The target is a flowering-plant (Mesangiospermae) MPN domain-containing protein, or possibly one domain of it: MATNEQSVLQFFPSTTSLTAKVHPVVIFNICDCYVRRPDQAERVIGTLLGSVSADGTVDIRNSYAVPHNESSDQVALDIDYHHNMLLSHQKVNPKEVIVGWYSTGFGVRAGSALIHDFYSREVQNPIHMTVDTGFTNGEASIKAFVTVNLSLRDQQLAAQFQEIPLDLRMVEAERVGCKYCLS

The starting design is a 94-residue minibinder: RRDRDDVRRLRSRFRRLRRLRDEYDDQDQDEFFDQVGGIDISSGGTTQYFAFKNPDSLFKFFDLLEEIEDDDPEDEETIRLLERVLAKILEAFQ

Predicted starting complex, target first:
């Protein structure tokens, strides 16, 4: 009997249990991009490529950084660069699609909801991966999230980022295929 | 009853936060958003964050919260989530 307009917030969390698996080369690429970032940049933001299986497993096989500028109330991604890189990657691996985006640094911060909104227009239900390069306790912390958009009277004001399981894939059996340089 | 206590606590918390925001000038409001625009709301060993799109969205969220009817029982879990979010925002200023 309740109407949608009378609901203050609508939460529709996914009933599908999602898990993520990331190939180590993706993490190496992200860390390399972080080290090589311009001196003024606080973080690196980029696109995740791979596939989603019918059982809800997100397989993250590749990534590329996307140039961006952040200000107090805006985040501007270089859209032309992003699309050109997507096309270039898909020519080599046509089965790889956008599965989400990543950021370096700890946690989800101001502006992350805007970036996620952009990726939600690119793919349905994108994941977000954080790569904390601060080495707390001597280890990098890598986490993956799904989101629930939070709307109030048809205004999307916020997103809730909910952690999902993330496994690092071993590459031992792919030594023959690991000879490609990621550049 | 209990629902009314939850709504009363929610309204009290957002009034405190609104007064805190009003103490900031334009330059301080950018710093305010940097502190509270993304919030760790983790519980039960599961990591969760709540992130607003921009400063305008944060303050629209508060304005719209004042329009929640006190006796809507279907919003009980939503109100508890919102109360937790506001409490975490206020903790960031200790």
């Amino acid at each position: 009997m309740a109407t949608n307009e009378q609901s203050v917030l609508q939460f529709f969390p996914s009933t599908t249990s999602l898990t993520a698996k990331v190939h180590p080369v993706v993490i190496f690429n992200i860390c390399d991009c972080y080290v090589r970032r311009p001196d003024q940049a606080e973080r690196v933001i980029g696109t995740l490529l791979g596939s989603v299986s019918a059982d809800g497993t997100v397989d993250i096989r590749n990534s590329y950084a996307v140039p961006h500028n952040e200000s107090s109330d805006q985040v501007a991604l270089d859209i032309d660069y992003h699309h050109n890189m997507l096309l270039s990657h898909q020519k080599v691996n046509p089965k790889e699609v956008i599965v989400g985006w990543y950021s370096t640094g700890f946690g989800v911060r101001a502006g992350s909801a805007l970036i996620h909104d952009f990726y939600s227009r690119e793919v349905q239900n994108p994941i977000h991966m954080t790569v904390d390069t601060g080495f707390t306790n001597g280890e990098a912390s890598i986490k993956a999230f799904v989101t629930v958009n939070l709307s109030l009277r048809d205004q999307q004001l916020a997103a809730q980022f909910q952690e999902i399981p993330l496994d690092l894939r071993m590459v031992e059996a792919e030594r023959v295929g690991c000879k490609y340089c990621l550049s | 009853r209990r629902d009314r206590d939850d709504v009363r606590r929610l309204r009290s918390r957002f009034r405190r936060l609104r007064r805190l925001r009003d103490e900031y000038d334009d330059q301080d409001q950018d710093e305010f958003f940097d502190q509270v625009g993304g919030i760790d709301i983790s519980s039960g060993g599961t990591t969760q964050y709540f992130a607003f799109k921009n400063p305008d969205s944060l303050f629209k969220f508060f304005d719209l919260l004042e329009e929640i009817e006190d006796d809507d029982p279907e919003d009980e879990e939503t109100i508890r989530l919102l109360e937790r979010v506001l409490a975490k925002i206020l903790e960031a200023f200790q």

All structures and binding effects here are computational predictions, with no experimental measurements behind them.

The site centres on a target strand edge, where binder T47, Y49, A51 and K53 make backbone hydrogen bonds with target E163, F161, A159 and L157, respectively. Binder Y49 lies against target G107, V108 and F145, and binder F50 against target L150 and A158. Around this pairing, the binder's helices reach the target's S72–D73 loop, its L152 and R153, and its N-terminal segment. This is our initial working design.

## Round 1: positions 50, 52 and 54

The set F50->N/F52->S/N54->H is predicted to underperform the working design by a wide margin. Both binder phenylalanines originally touch target A158, while N54 only grazes target D73. The variant cannot be placed reliably, so its contacts are unknown, but stripping two aromatic rings from the pairing strand plausibly removes packing that supports it.

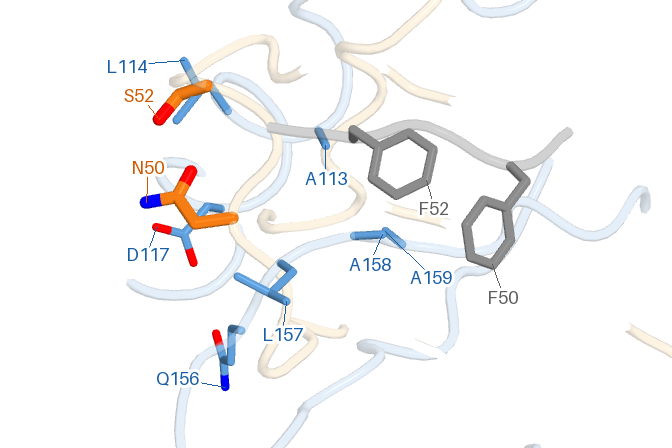
F52->S and F50->N, overlaid on the earlier pose near target A113, L157 and A158, with old side chains gray, new ones orange and target residues blue. These views use one predicted model apiece and draw its polar contacts as dashes; the text counts only contacts that most of the models share.

## Round 2: positions 30, 38 and 53

Per the model, D30->E/G38->A/K53->Y probably enhances recognition of the target. Binder Y53 trades lysine's salt bridge with target D117 for a hydrogen bond to target N149 and packing against A158. Binder A38 settles against target V108 and R109. These gains may outweigh putting binder E30 near the like-charged target D73. All three mutations enter the working design.

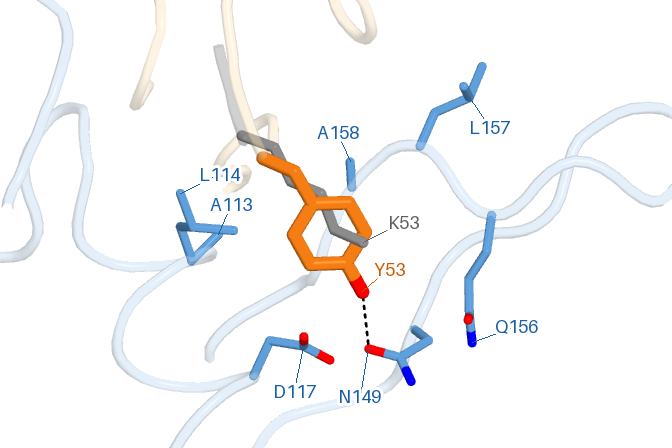
K53->Y among target A113, D117, N149 and A158.

## Round 3: positions 60, 64 and 81

With K60->N/L64->F/L81->M installed, the binder is expected to prove about equivalent. Binder N60 gives up target L157, F64 keeps target L152 while reaching L9, and binder residue 81 shifts from target Q160 to F11. This looks like an even exchange of peripheral contacts, and the working design stays as it is.

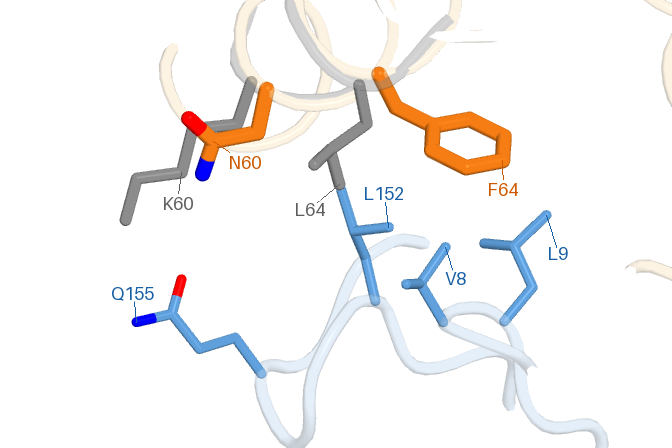
L64->F and K60->N near target L9, L152 and Q155, with the old binder overlaid on the new pose.

## Round 4: positions 30, 49 and 51

In predicted standing, E30->S/Y49->E/A51->L falls far below the working design. No dependable arrangement emerges, so we can reason only from the old contacts. Glutamate would put a charge where binder Y49 covers target V108 and F145, and leucine may crowd the space binder A51 occupies beside target F161. Either could overwhelm any relief from removing the charge near target D73.

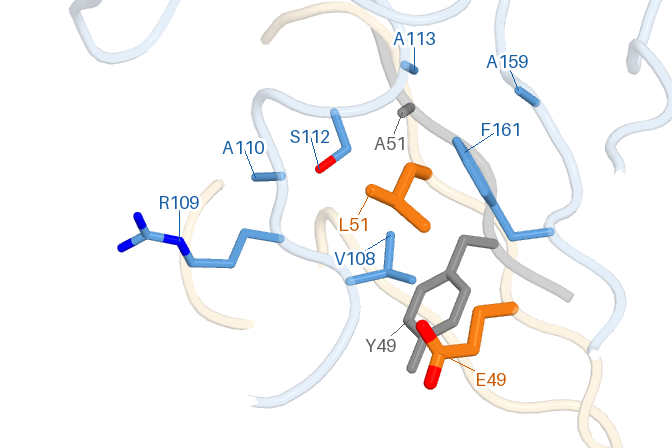
A51->L and Y49->E beside target V108, A159 and F161.

## Round 5: positions 49, 50 and 57

The model suggests that Y49->I/F50->S/S57->H severely impairs recognition. Binder I49 retains the backbone pairing and packing with target V108 and F145, but loses G107. Binder S50 scarcely reaches the surface that phenylalanine covered, while H57 still meets target L157. Thinner nonpolar packing along the strand is a likely cause, though the mutations' effects cannot be separated.

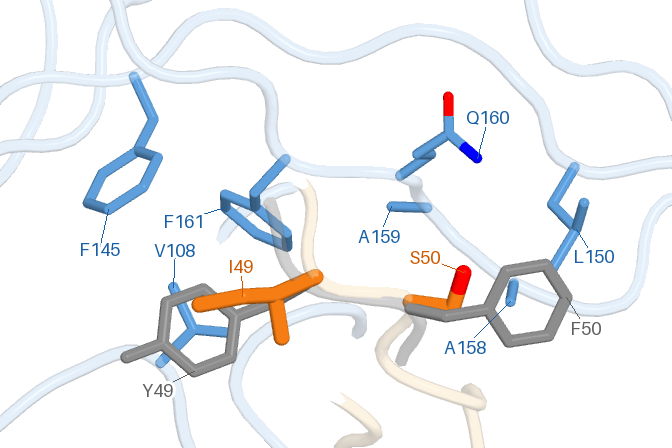
Y49->I and F50->S with target V108, F145, L150 and A158.

## Round 6: positions 51, 77 and 82

With A51->N/E77->F/L82->D in place, we get a far inferior predicted binder. Binder N51 keeps its pairing and adds a hydrogen bond to the target R109 backbone, while binder F77 and D82 meet target S7 and F12. However, binder A38, I41 and T47 each lose some packing. Burying a polar amide and replacing a helix leucine with a charge may cost more than the new contacts return.

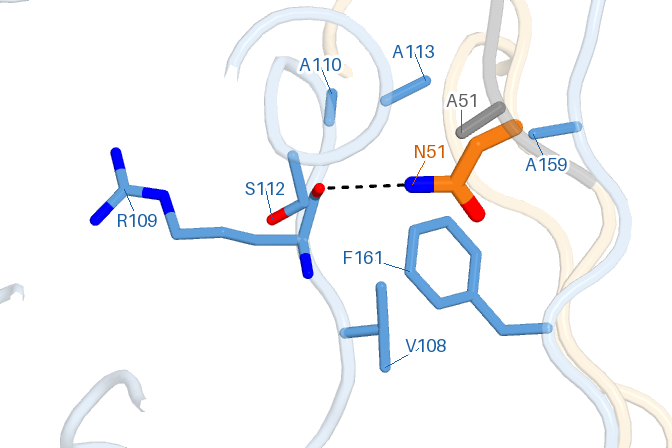
A51->N near target R109, A159 and F161.

## Round 7: positions 47, 50 and 57

The set T47->S/F50->V/S57->A roughly matches the working design in the predictions and is not adopted. Binder S47 preserves the pairing with target E163 and hydrogen-bonds to K143. Binder V50 packs against target Q160, and A57 keeps target L157. Compared with the earlier asparagine and serine variants, this suggests that position 50 can shrink if it stays nonpolar.

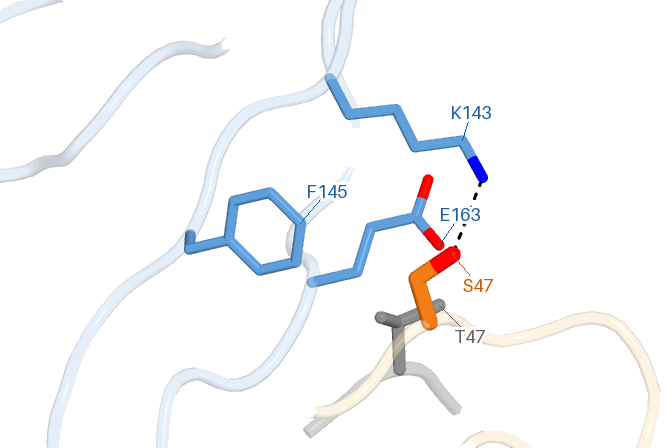
T47->S beside target K143, F145 and E163.

## Round 8: positions 57, 77 and 81

As modelled, S57->D/E77->D/L81->A probably impairs recognition. Binder residue 57 still touches target L157, residue 77 remains off the interface, and residue 81 moves from target Q160 to F11. These contacts explain little. Aspartate is generally a poor helix former, so some of the cost may lie within the binder.

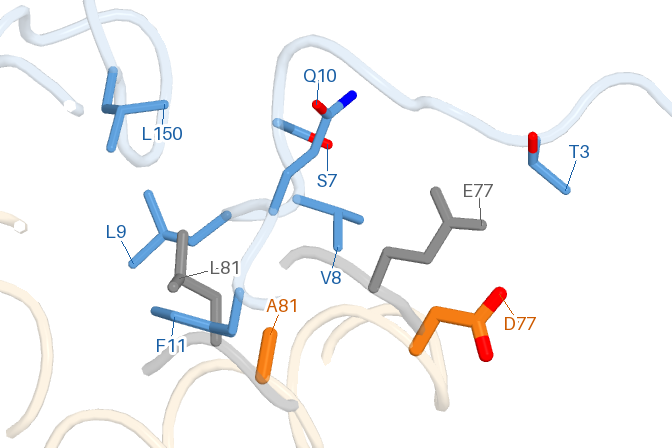
L81->A and E77->D with target S7, L9, F11 and L150.

## Round 9: positions 47, 65 and 67

Carrying T47->I/L65->I/E67->D, the binder is expected to be about as good as before. Binder I47 loses threonine's extra hydrogen bonds to target E163 but keeps the backbone pairing and packing. Binder I65 merely brushes target L152, and the shorter D67 loses the salt bridge to target R153. Those polar contacts seem dispensable here, but the working design is unchanged.

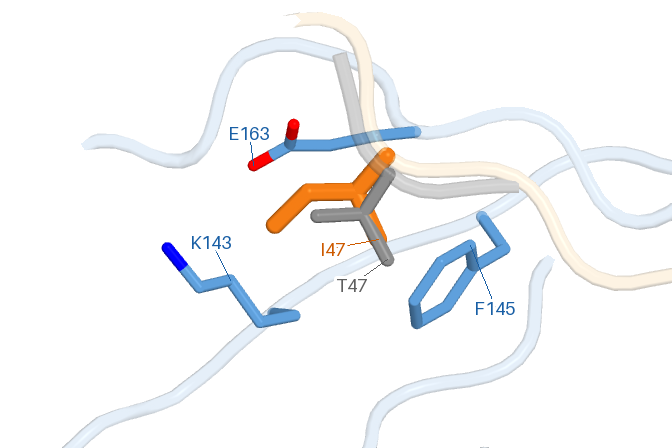
T47->I against target K143, F145 and E163.

## Round 10: positions 48, 49 and 55

The computed standing of Q48->R/Y49->F/P55->M is about level with the working design, which is retained. Binder F49 reproduces tyrosine's contacts, suggesting that the ring matters more than the hydroxyl. Binder R48 exchanges a hydrogen bond to target Q160 for packing against Q162, and M55 stays on target D73. Binder Y53 also loses its bond to target N149, without evident net cost.

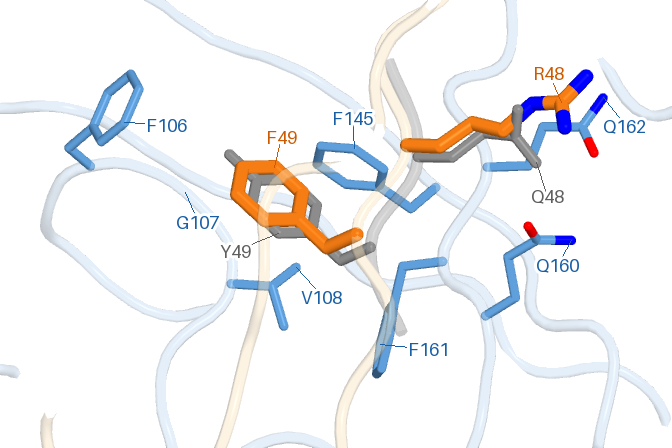
Y49->F and Q48->R with target G107, V108, F145, Q160 and Q162.

## Round 11: positions 46, 64 and 80

Per the model, T46->P/L64->I/R80->E probably improves recognition, and the variant becomes the working design. Binder I64 keeps target L152 and swaps Q155 for R153, while binder F61 gains target L157. Binder residue 46 still only skims target E163, and residue 80 has no lasting contact. Better helix seating or a loop stiffened by proline could contribute, but neither is isolated.

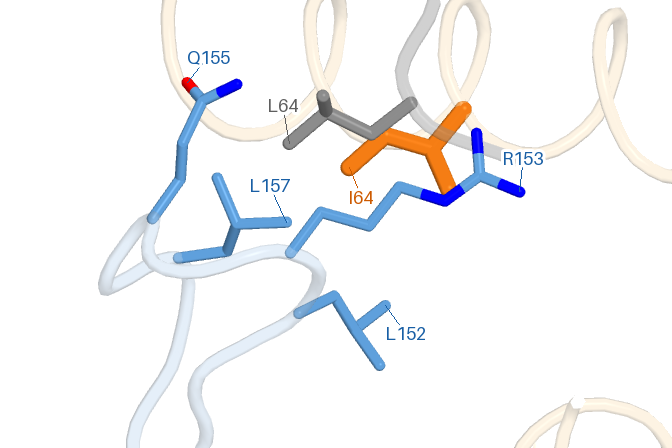
L64->I near target L152, R153, Q155 and L157.

## Round 12: positions 30, 53 and 67

With E30->M/Y53->K/E67->V installed, the binder is predicted to be inferior. Binder K53 recovers the salt bridge to target D117 but gives up tyrosine's broader packing and its hydrogen bonds to target N149 and Q156. Binder V67 loses target R153, while residue 30 stays against target S72. Since round 9 tolerated losing the R153 bridge, I suspect the tyrosine is the larger loss.

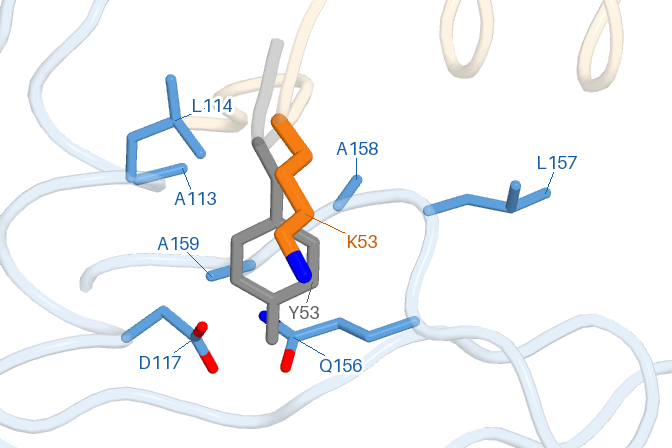
Y53->K among target A113, D117, Q156 and L157.

## Round 13: positions 33, 61 and 64

The set F33->V/F61->Q/I64->L is computed to underperform the working design. Binder V33 hardly reaches target A110, where the ring used to rest. Binder Q61 keeps target L157 but loses L152, and binder L64 no longer holds any target contact. With binder S57, K60 and E67 also losing contacts, the third helix appears to loosen from the target.

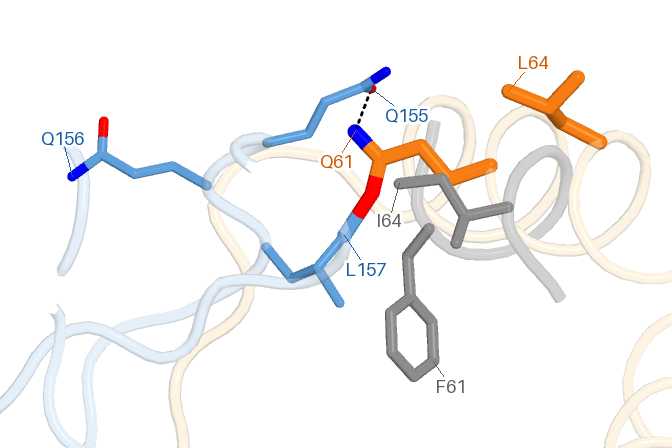
F61->Q and I64->L near target Q155, Q156 and L157, with the old binder overlaid on the new pose.

## Round 14: positions 52, 53 and 77

According to the model, F52->L/Y53->E/E77->D probably impairs recognition greatly. Binder E53 keeps its pairing with target L157, but sheds most of the ring's packing and puts a negative charge near target D117, a plausible source of repulsion. Binder D77 newly touches target F11 and F12. Binder residue 52 makes only glancing contact either way, so any cost there may be internal.

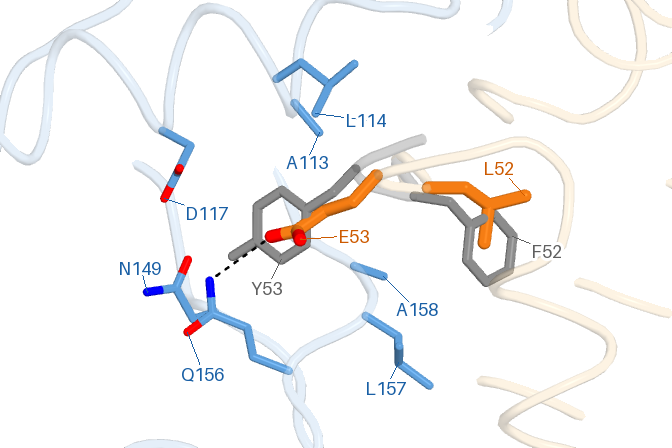
Y53->E and F52->L with target A113, D117, N149 and L157.

## Round 15: positions 47, 50 and 51

With T47->P/F50->V/A51->G, we should expect a weaker binder. The backbone pairing survives, but binder P47 loses threonine's other hydrogen bonds, V50 moves from target L150 and A158 to Q160, and binder G51 no longer packs against target F161. Earlier rounds tolerated similar contact changes at 47 and 50, which points to the missing alanine methyl, or to proline and glycine suiting this backbone poorly.

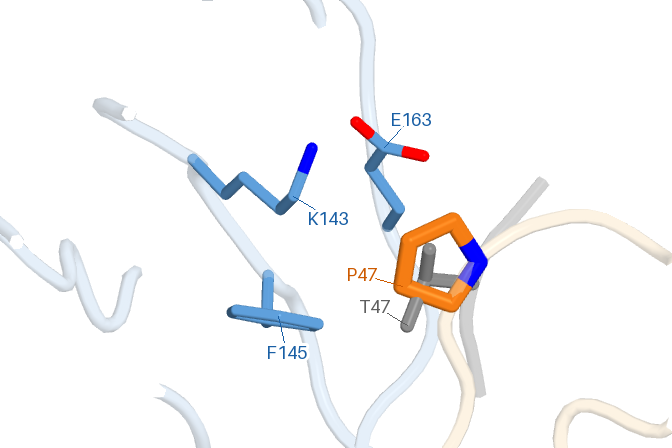
T47->P beside target K143, F145 and E163.

## Round 16: positions 48, 55 and 59

The set Q48->V/P55->R/F59->D is predicted to outperform the working design and replaces it. Binder R55 adds a salt bridge to target D73, where proline offered only packing, and binder F33 now reaches D73 too. Binder V48 gives up the hydrogen bond to target Q160, and residue 59 remains off the interface. The charge pair is an attractive explanation, though valine's preference for strands may also help.

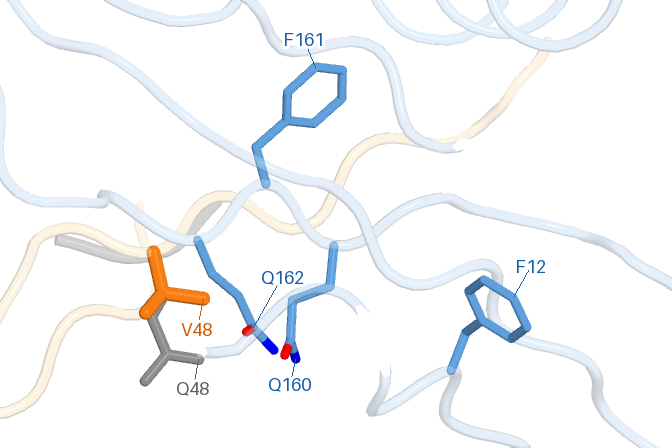
Q48->V near target F12, Q160, F161 and Q162.

## Round 17: positions 1, 50 and 60

In the model, R1->S/F50->V/K60->R probably leaves recognition intact. Binder V50 only grazes target L150 and A158, but binder L81 and F52 take up those contacts, perhaps compensating. Binder R60 keeps target L157 and adds a hydrogen bond to Q155, while binder residue 1 stays unengaged. The mutations are not carried forward.

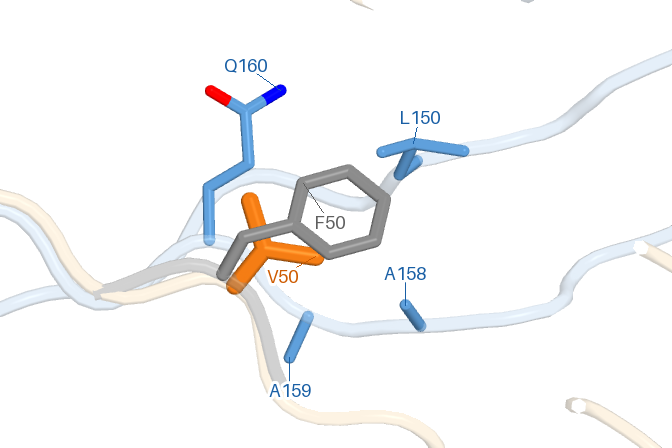
F50->V with target L150, A158, A159 and Q160.

## Round 18: positions 33, 37 and 52

With F33->Y/G37->R/F52->D installed, the binder is expected to prove far inferior, and no trustworthy placement is found. Beforehand, binder F33 rests on target S72, D73 and A110, and binder G37 skims A110, so added bulk might crowd that region. Aspartate in place of binder F52 could also destabilize the pairing strand.

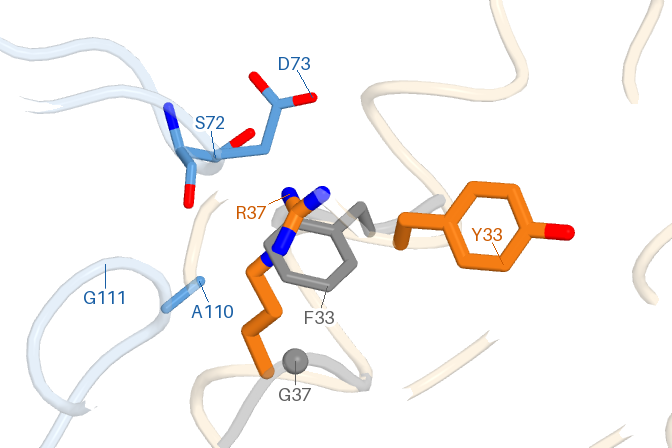
F33->Y and G37->R, overlaid on the earlier pose near target S72, D73, A110 and G111.

## The resulting design and what the target wants

The best design is the one from round 16, which combines D30->E/G38->A/K53->Y, T46->P/L64->I/R80->E and Q48->V/P55->R/F59->D. It is predicted to be far better than the start, with a confidently modelled interface.

Its sequence is: RRDRDDVRRLRSRFRRLRRLRDEYDDQDQEEFFDQVGAIDISSGGPTVYFAFYNRDSLDKFFDILEEIEDDDPEDEETIELLERVLAKILEAFQ

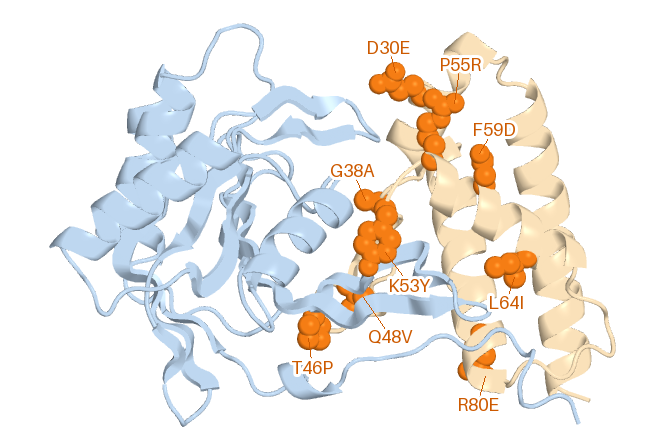
The final complex, with the target pale blue, the binder pale orange and side chains that differ from the start as orange spheres.

The predictions favor a binder that pairs its backbone with target L157 through E163 and packs closely on both sides of that strand. Because the mutations always come in groups, individual preferences remain inferences. On the binder, they point to an aromatic ring at 49 over target V108 and F145, a nonpolar residue at 50, alanine at 51 against target F161, and tyrosine at 53 near target A113 and N149. Binder position 47 accepts threonine, serine or isoleucine.

Around the strand, the favored binder has phenylalanine at 33 and alanine at 38 against the target's V108–A110 loop, hydrophobic residues at 61 and 64 against target L152, arginine at 55 opposite target D73, and acidic residues near target R153.

The predictions argue against polar replacements at binder positions 49 through 52, a residue larger or smaller than alanine at 51, and an acid at 53 beside target D117. Binder F52 is worth keeping despite its slight target contact, since every variant that replaces it is predicted to fare far worse.